The starting design is a 68-residue minibinder that rests its second and third helices against a SnoaL-like protein from Edaphobacter.

Target sequence: MLTNLLIIPTVKAAVEALQNVDRDAWNRLFTPKAVLYDDGSPRDLKRFTQESFGRERFICIDRVANNGFYIEGDFRSDESGTFRAYFNFELNDSGRIVRLDIGKVEDVA

Starting binder: SSVEELVERIAELFRNEPVTIATYIRYARLIDALAESEAERERAMAAYQRLFAEALERQERREREESQ

The binder's Ile21, Tyr24, Gln49, Phe52 and Leu56 cover a largely nonpolar patch formed by the target's Ile7, Ile8, Pro9, Phe69, Leu91 and Gly95. Its Tyr24, Asp32 and Arg41 hydrogen-bond to the target's Asn67. Every structure and binding effect here is a computational prediction, not a measurement. Each design mutates the parent sequence, the best binder so far.

The first design changes glutamate 38 to aspartate, at a third-helix position with no steady target contact. When it is introduced, the predicted complex is weaker, and the binder has no reliable placement. Contacts don't explain this, though aspartate generally suits helices less well.

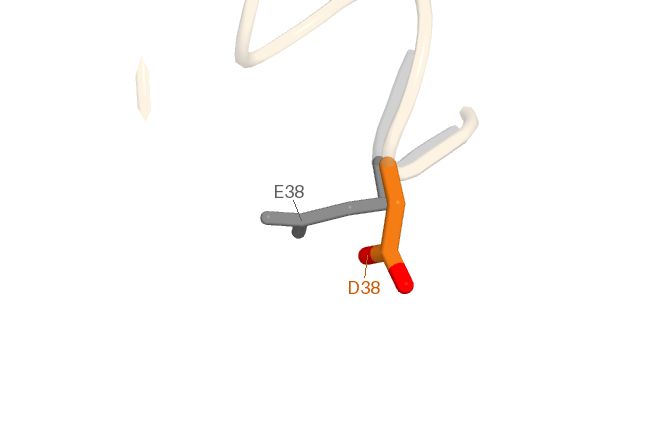
Glutamate 38 to aspartate, overlaid on the parent's pose with no target residue near enough to draw; close-ups show old side chains gray, new ones orange and target residues blue. Here and below, any dashes link polar atoms that lie close in one sampled model; the text follows the consensus of the predictions, so the two can differ.

On the second helix, arginine 29 grazes the target's Asp93. Should the binder carry lysine instead, its predicted affinity falls, and its position becomes uncertain. The charge is unchanged, so arginine's reach may matter.

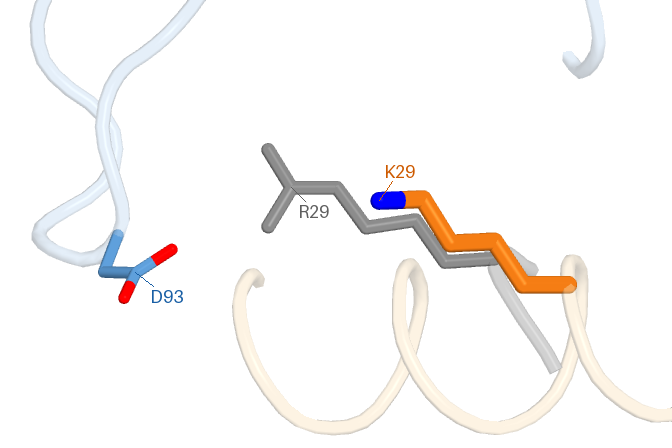
Arginine 29 to lysine, with the target's Asp93.

Next is isoleucine 25 to histidine, where the old side chain brushes the target's Phe69, Leu91, Asn92 and Asp93. The calculations indicate that this disfavors complex formation, leaving no dependable pose. A polar ring probably fits poorly beside the nonpolar Phe69 and Leu91.

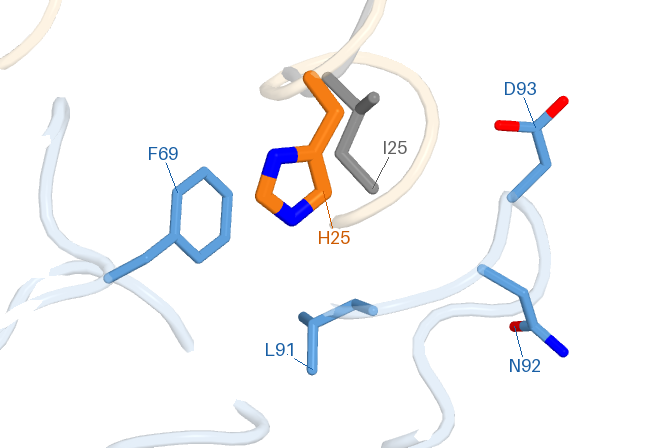
Isoleucine 25 to histidine, overlaid on the parent's pose, with the target's Phe69, Leu91, Asn92 and Asp93.

Leucine 30, on the second helix, makes no lasting target contact. When it becomes glutamine, the modelled complex is tighter, and this becomes the parent sequence. Glutamine makes no lasting contact either, so the interface offers no explanation.

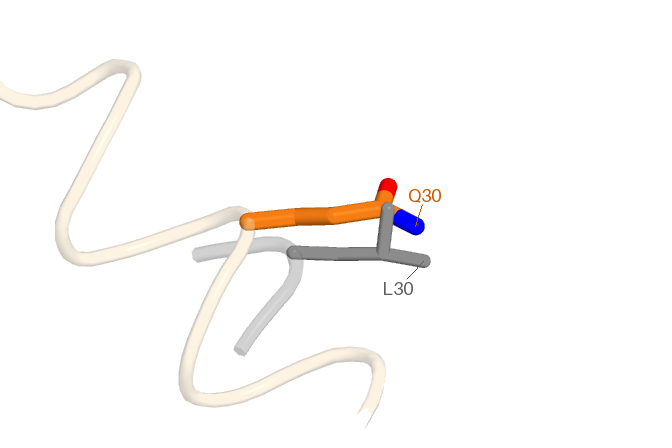
Leucine 30 to glutamine, with no target residue near enough to draw.

Isoleucine 21 sits against the target's Leu91 and Gly95. Should the binder carry methionine there, its expected affinity drops sharply, with no clear docking position. The site may lack room for a longer side chain.

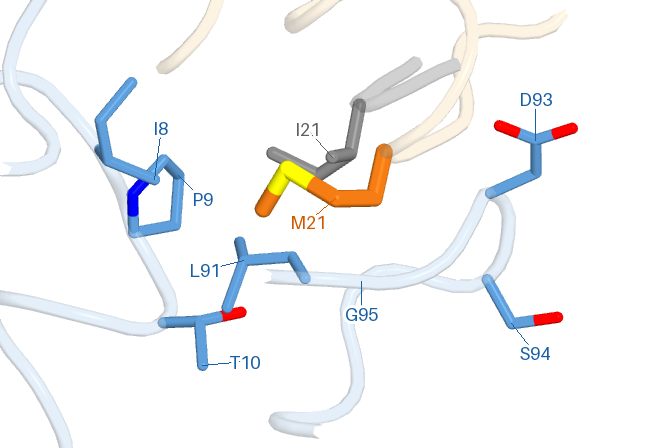
Isoleucine 21 to methionine, with target residues including Ile8, Leu91 and Gly95.

One design pairs tyrosine 24 to glycine with phenylalanine 52 to tyrosine. Tyr24 lies against the target's Ile7, Ile8, Asn67 and Phe69 and hydrogen-bonds to Asn67's backbone, while Phe52 covers its Pro9. The calculations strongly disfavor this complex and cannot settle its arrangement. Losing Tyr24's ring is a plausible cause, but the mutations aren't separated here.

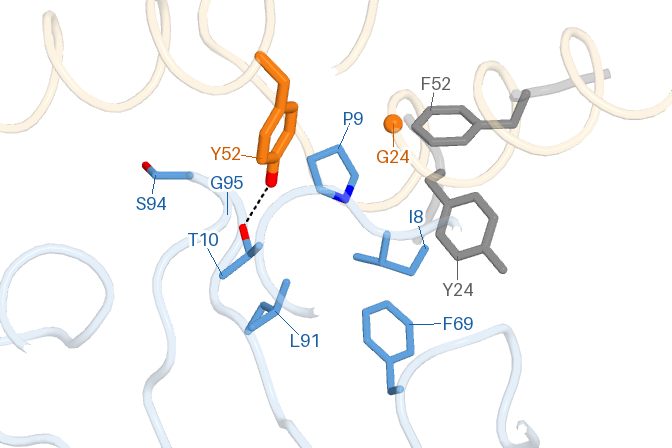
Tyrosine 24 to glycine and phenylalanine 52 to tyrosine, with target residues including Ile8, Pro9 and Phe69.

Arginine 41 hydrogen-bonds from the third helix to the target's Asn67. When threonine replaces it, the predicted complex is much weaker and its geometry doubtful. Threonine is probably too short to reach, and it also favors helices less.

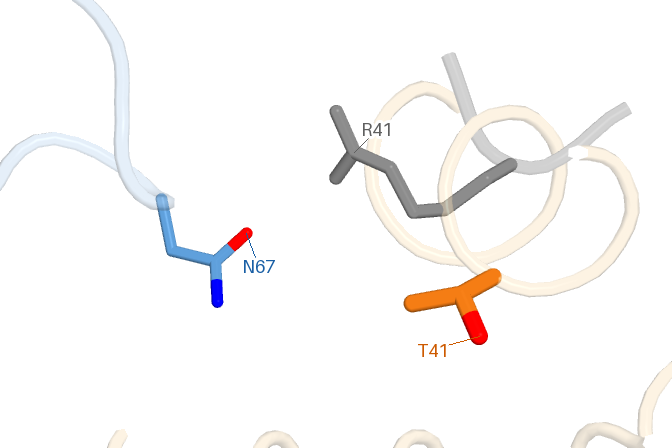
Arginine 41 to threonine, with the target's Asn67.

Another design changes isoleucine 21 to threonine, again beside the target's Leu91 and Gly95. With this mutation, predicted affinity rises greatly, giving a new parent sequence. Thr21 nestles against the target's Ile8, Thr10 and Gly95 and hydrogen-bonds to both the side chain and backbone of Thr10. The binder's Ala22 shifts from Asp93 to Ser94, its Ile25 settles on Leu91, and its Arg29 forms a salt bridge with Asp93. Threonine keeps isoleucine's branching but is smaller and carries a hydroxyl, which likely anchors the helix in a closer fit.

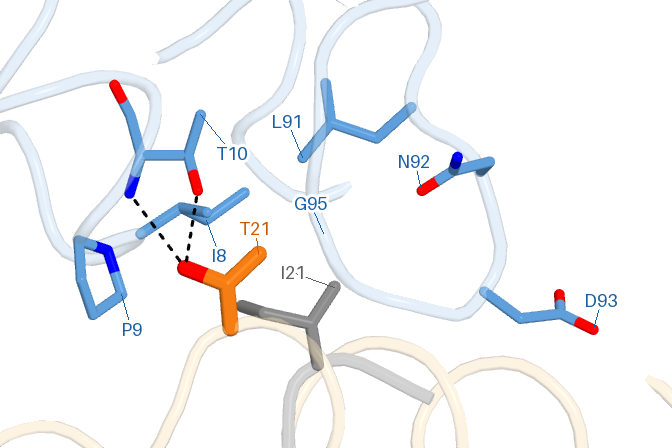
Isoleucine 21 to threonine, with target residues including Ile8, Thr10 and Gly95.

Methionine 45, on the third helix, leans on the target's Asn67. The calculations indicate that mutating it to leucine disfavors binding. Leu45 only skims Asn67, and the binder's Arg41 loses its hydrogen bond there. Methionine's longer, flexible chain may fit this edge better.

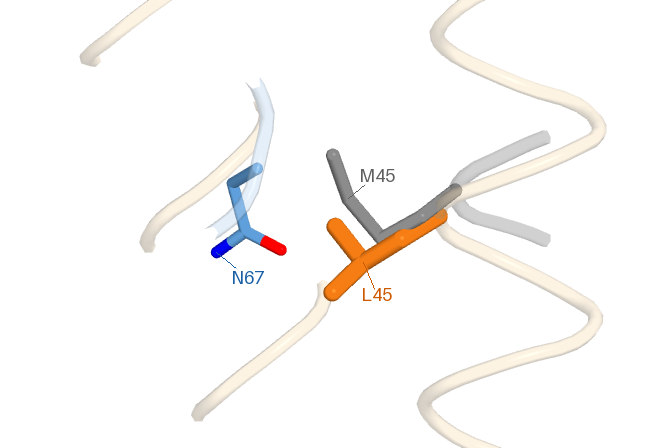
Methionine 45 to leucine, with the target's Asn67.

Tyrosine 24 to valine replaces the residue that spans the target's Ile7, Ile8 and Phe69 and bonds to Asn67's backbone. When it is introduced, the modelled complex is far weaker and cannot be placed reliably. Like glycine, valine lacks the ring and hydroxyl, suggesting that nonpolar character alone is insufficient.

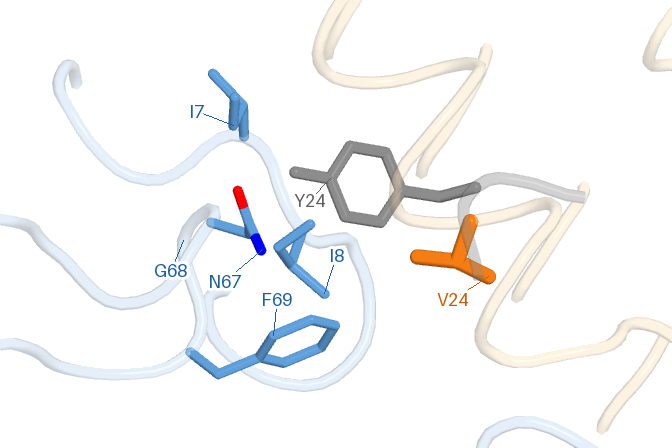
Tyrosine 24 to valine, with target residues including Ile7, Ile8, Asn67 and Phe69.

Alanine 28 to leucine comes together with the binder's serine 67 to alanine, and neither old residue steadily touches the target. Should the binder carry both, its predicted affinity rises, and both enter the parent sequence. Leu28 reaches the target's Asn67 and Phe69, while Ala67 makes no steady contact. The binder's Gln49 now rests on and hydrogen-bonds to Asn67, and its Leu56 gains Ile7. Leucine may fill a gap, though neither mutation is tested alone. Arg41 loses its hydrogen bond here too, so that bond appears replaceable.

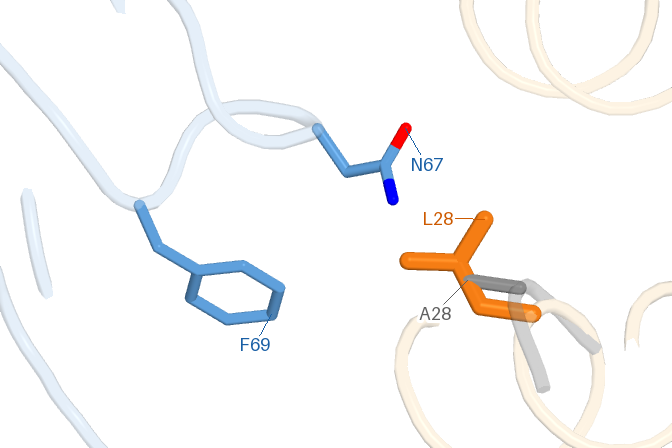
Alanine 28 to leucine, with the target's Asn67 and Phe69.

Leucine 56 lies over the target's Ile7 and Pro9. The calculations find methionine there roughly neutral toward complex formation, so the parent sequence stays. Met56 keeps only Pro9, which suggests the Ile7 contact adds little.

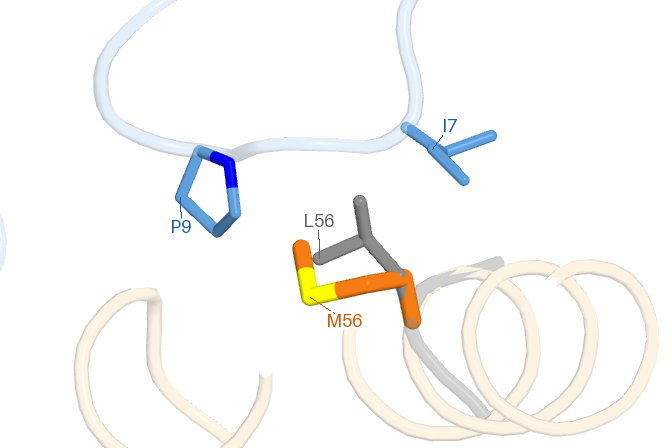
Leucine 56 to methionine, with the target's Ile7 and Pro9.

Threonine 20, in the loop before the second helix, lightly touches the target's Pro9. When it becomes serine, the predicted complex is tighter, and the mutation is carried forward. Ser20 touches Pro9 just as lightly and the binder's Leu56 leaves Ile7, so contacts don't account for the gain.

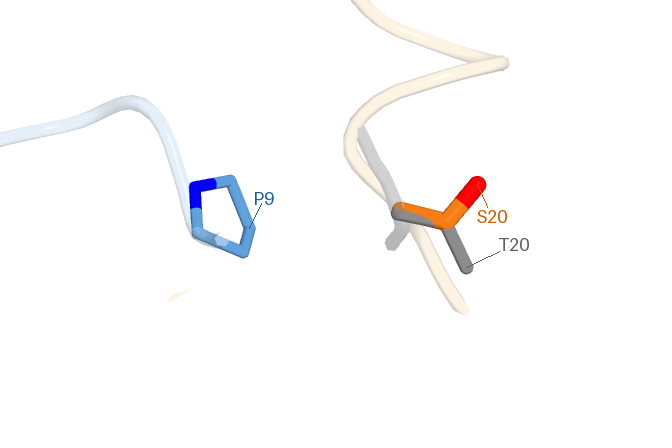
Threonine 20 to serine, with the target's Pro9.

Threonine 21 to isoleucine restores the original residue in place of the one hydrogen-bonded to the target's Thr10. With this reversal, expected affinity falls steeply. Ile21 contacts the target's Ile8, Leu91 and Gly95 but cannot make those bonds. The binder's Ala22 loses Ser94, its Ile25 loses Leu91, and its Glu60 loses a salt bridge with Lys12. Threonine seems to position the wider interface.

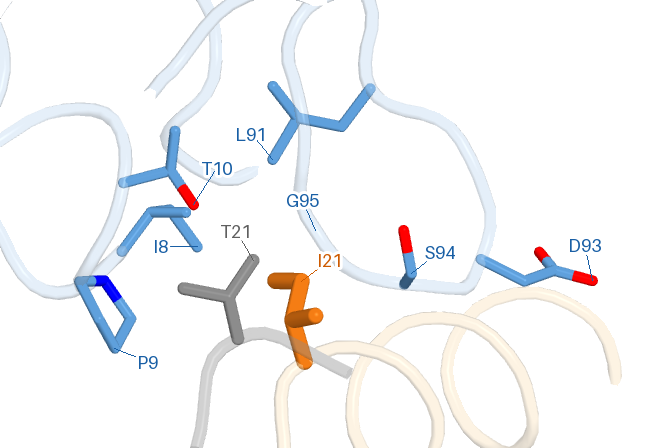
Threonine 21 to isoleucine, with target residues including Ile8, Thr10, Leu91 and Gly95.

Serine 20 to histidine is combined with methionine 45 to serine. In this parent, the old residues only graze the target's Pro9 and Asn67, respectively. The calculations indicate that the pair disfavors complex formation. Both faint contacts persist, leaving the cause and the responsible mutation unclear.

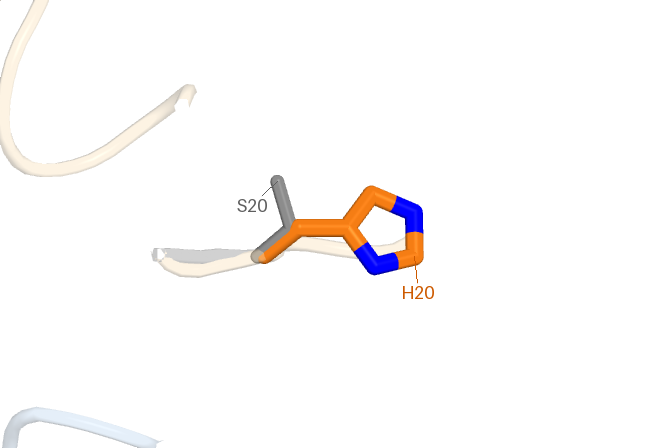
Serine 20 to histidine, with no target residue near enough to draw.

Threonine 21 to phenylalanine puts a ring where the binder meets the target's Ile8, Thr10 and Gly95. When it is introduced, the computed complex is much weaker, with no trustworthy pose. Phenylalanine probably crowds the site, and it has no hydroxyl for Thr10.

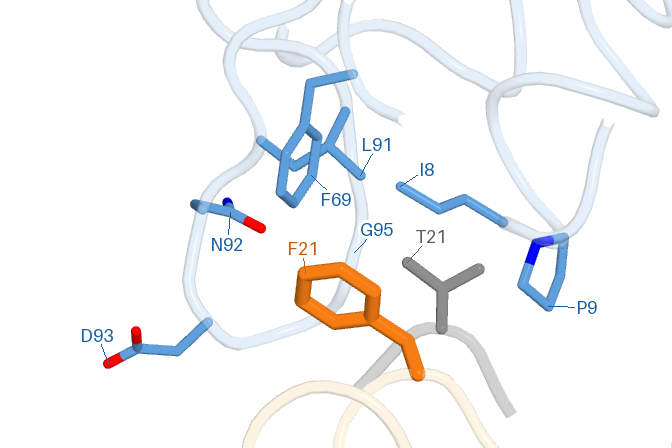
Threonine 21 to phenylalanine, with target residues including Ile8, Leu91 and Gly95.

Alanine 22 rests against the target's Ser94. Should the binder carry glutamine there, its predicted affinity holds about steady, and the parent sequence is kept. Gln22 merely brushes the target's Asp93 and Ser94, suggesting a tolerant edge position.

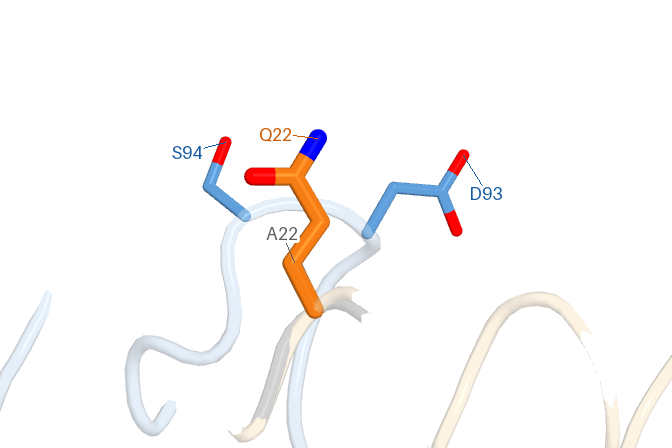
Alanine 22 to glutamine, with the target's Asp93 and Ser94.

Isoleucine 25 to valine shortens a side chain lying on the target's Leu91. The calculations find this about neutral, leaving the parent unchanged. Val25 keeps that contact, while the binder's Arg29 gains a hydrogen bond to Leu91's backbone and its Glu60 loses the Lys12 salt bridge. Unlike histidine, valine retains the branched, nonpolar shape this spot seems to prefer.

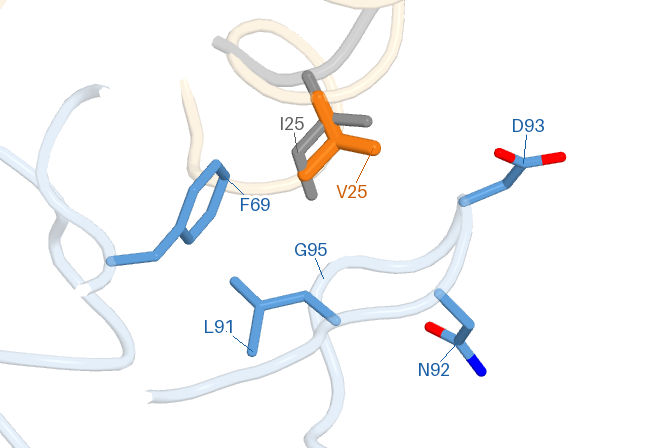
Isoleucine 25 to valine, with target residues including Phe69, Leu91 and Asp93.

The best design overall carries Ser20, Thr21, Leu28, Gln30 and Ala67. It is predicted to bind far better than the start, with a confidently modelled interface.

Final binder: SSVEELVERIAELFRNEPVSTATYIRYLRQIDALAESEAERERAMAAYQRLFAEALERQERREREEAQ

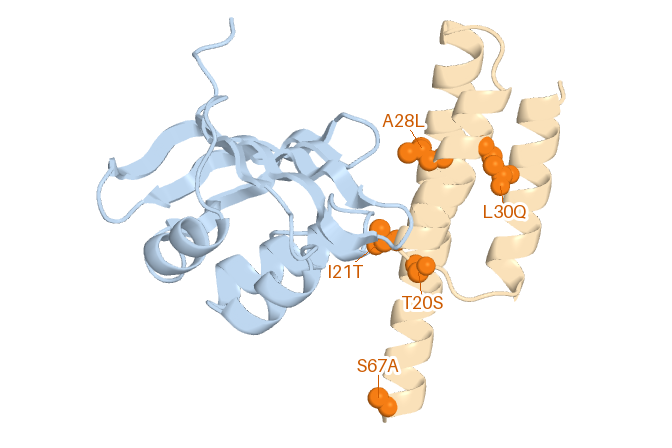
The final complex, with the target pale blue, the binder pale orange and side chains that differ from the start as orange spheres.

For this target, the predictions favor a binder anchored by its second helix. Position 21 does best with threonine, small and able to hydrogen-bond to the target's Thr10. Position 24 wants tyrosine, with its ring on the target's Ile7, Ile8 and Phe69 and a bond to Asn67's backbone. Branched nonpolar residues suit position 25 beside the target's Leu91, and arginine suits 29 opposite its Asp93. Leucine at 28 fits over the target's Asn67 and Phe69, though its benefit is not isolated.

On the third helix, the favored design sets Gln49 against the target's Asn67 and Phe52 over its Ile7 and Pro9, with leucine or methionine serving at 56. The models also prefer Ser20 and Gln30, and keeping Glu38, Arg41 and Met45, for reasons the contacts explain only partly or not at all. They argue against larger nonpolar residues at 21, small ones at 24, histidine at 25 and lysine at 29.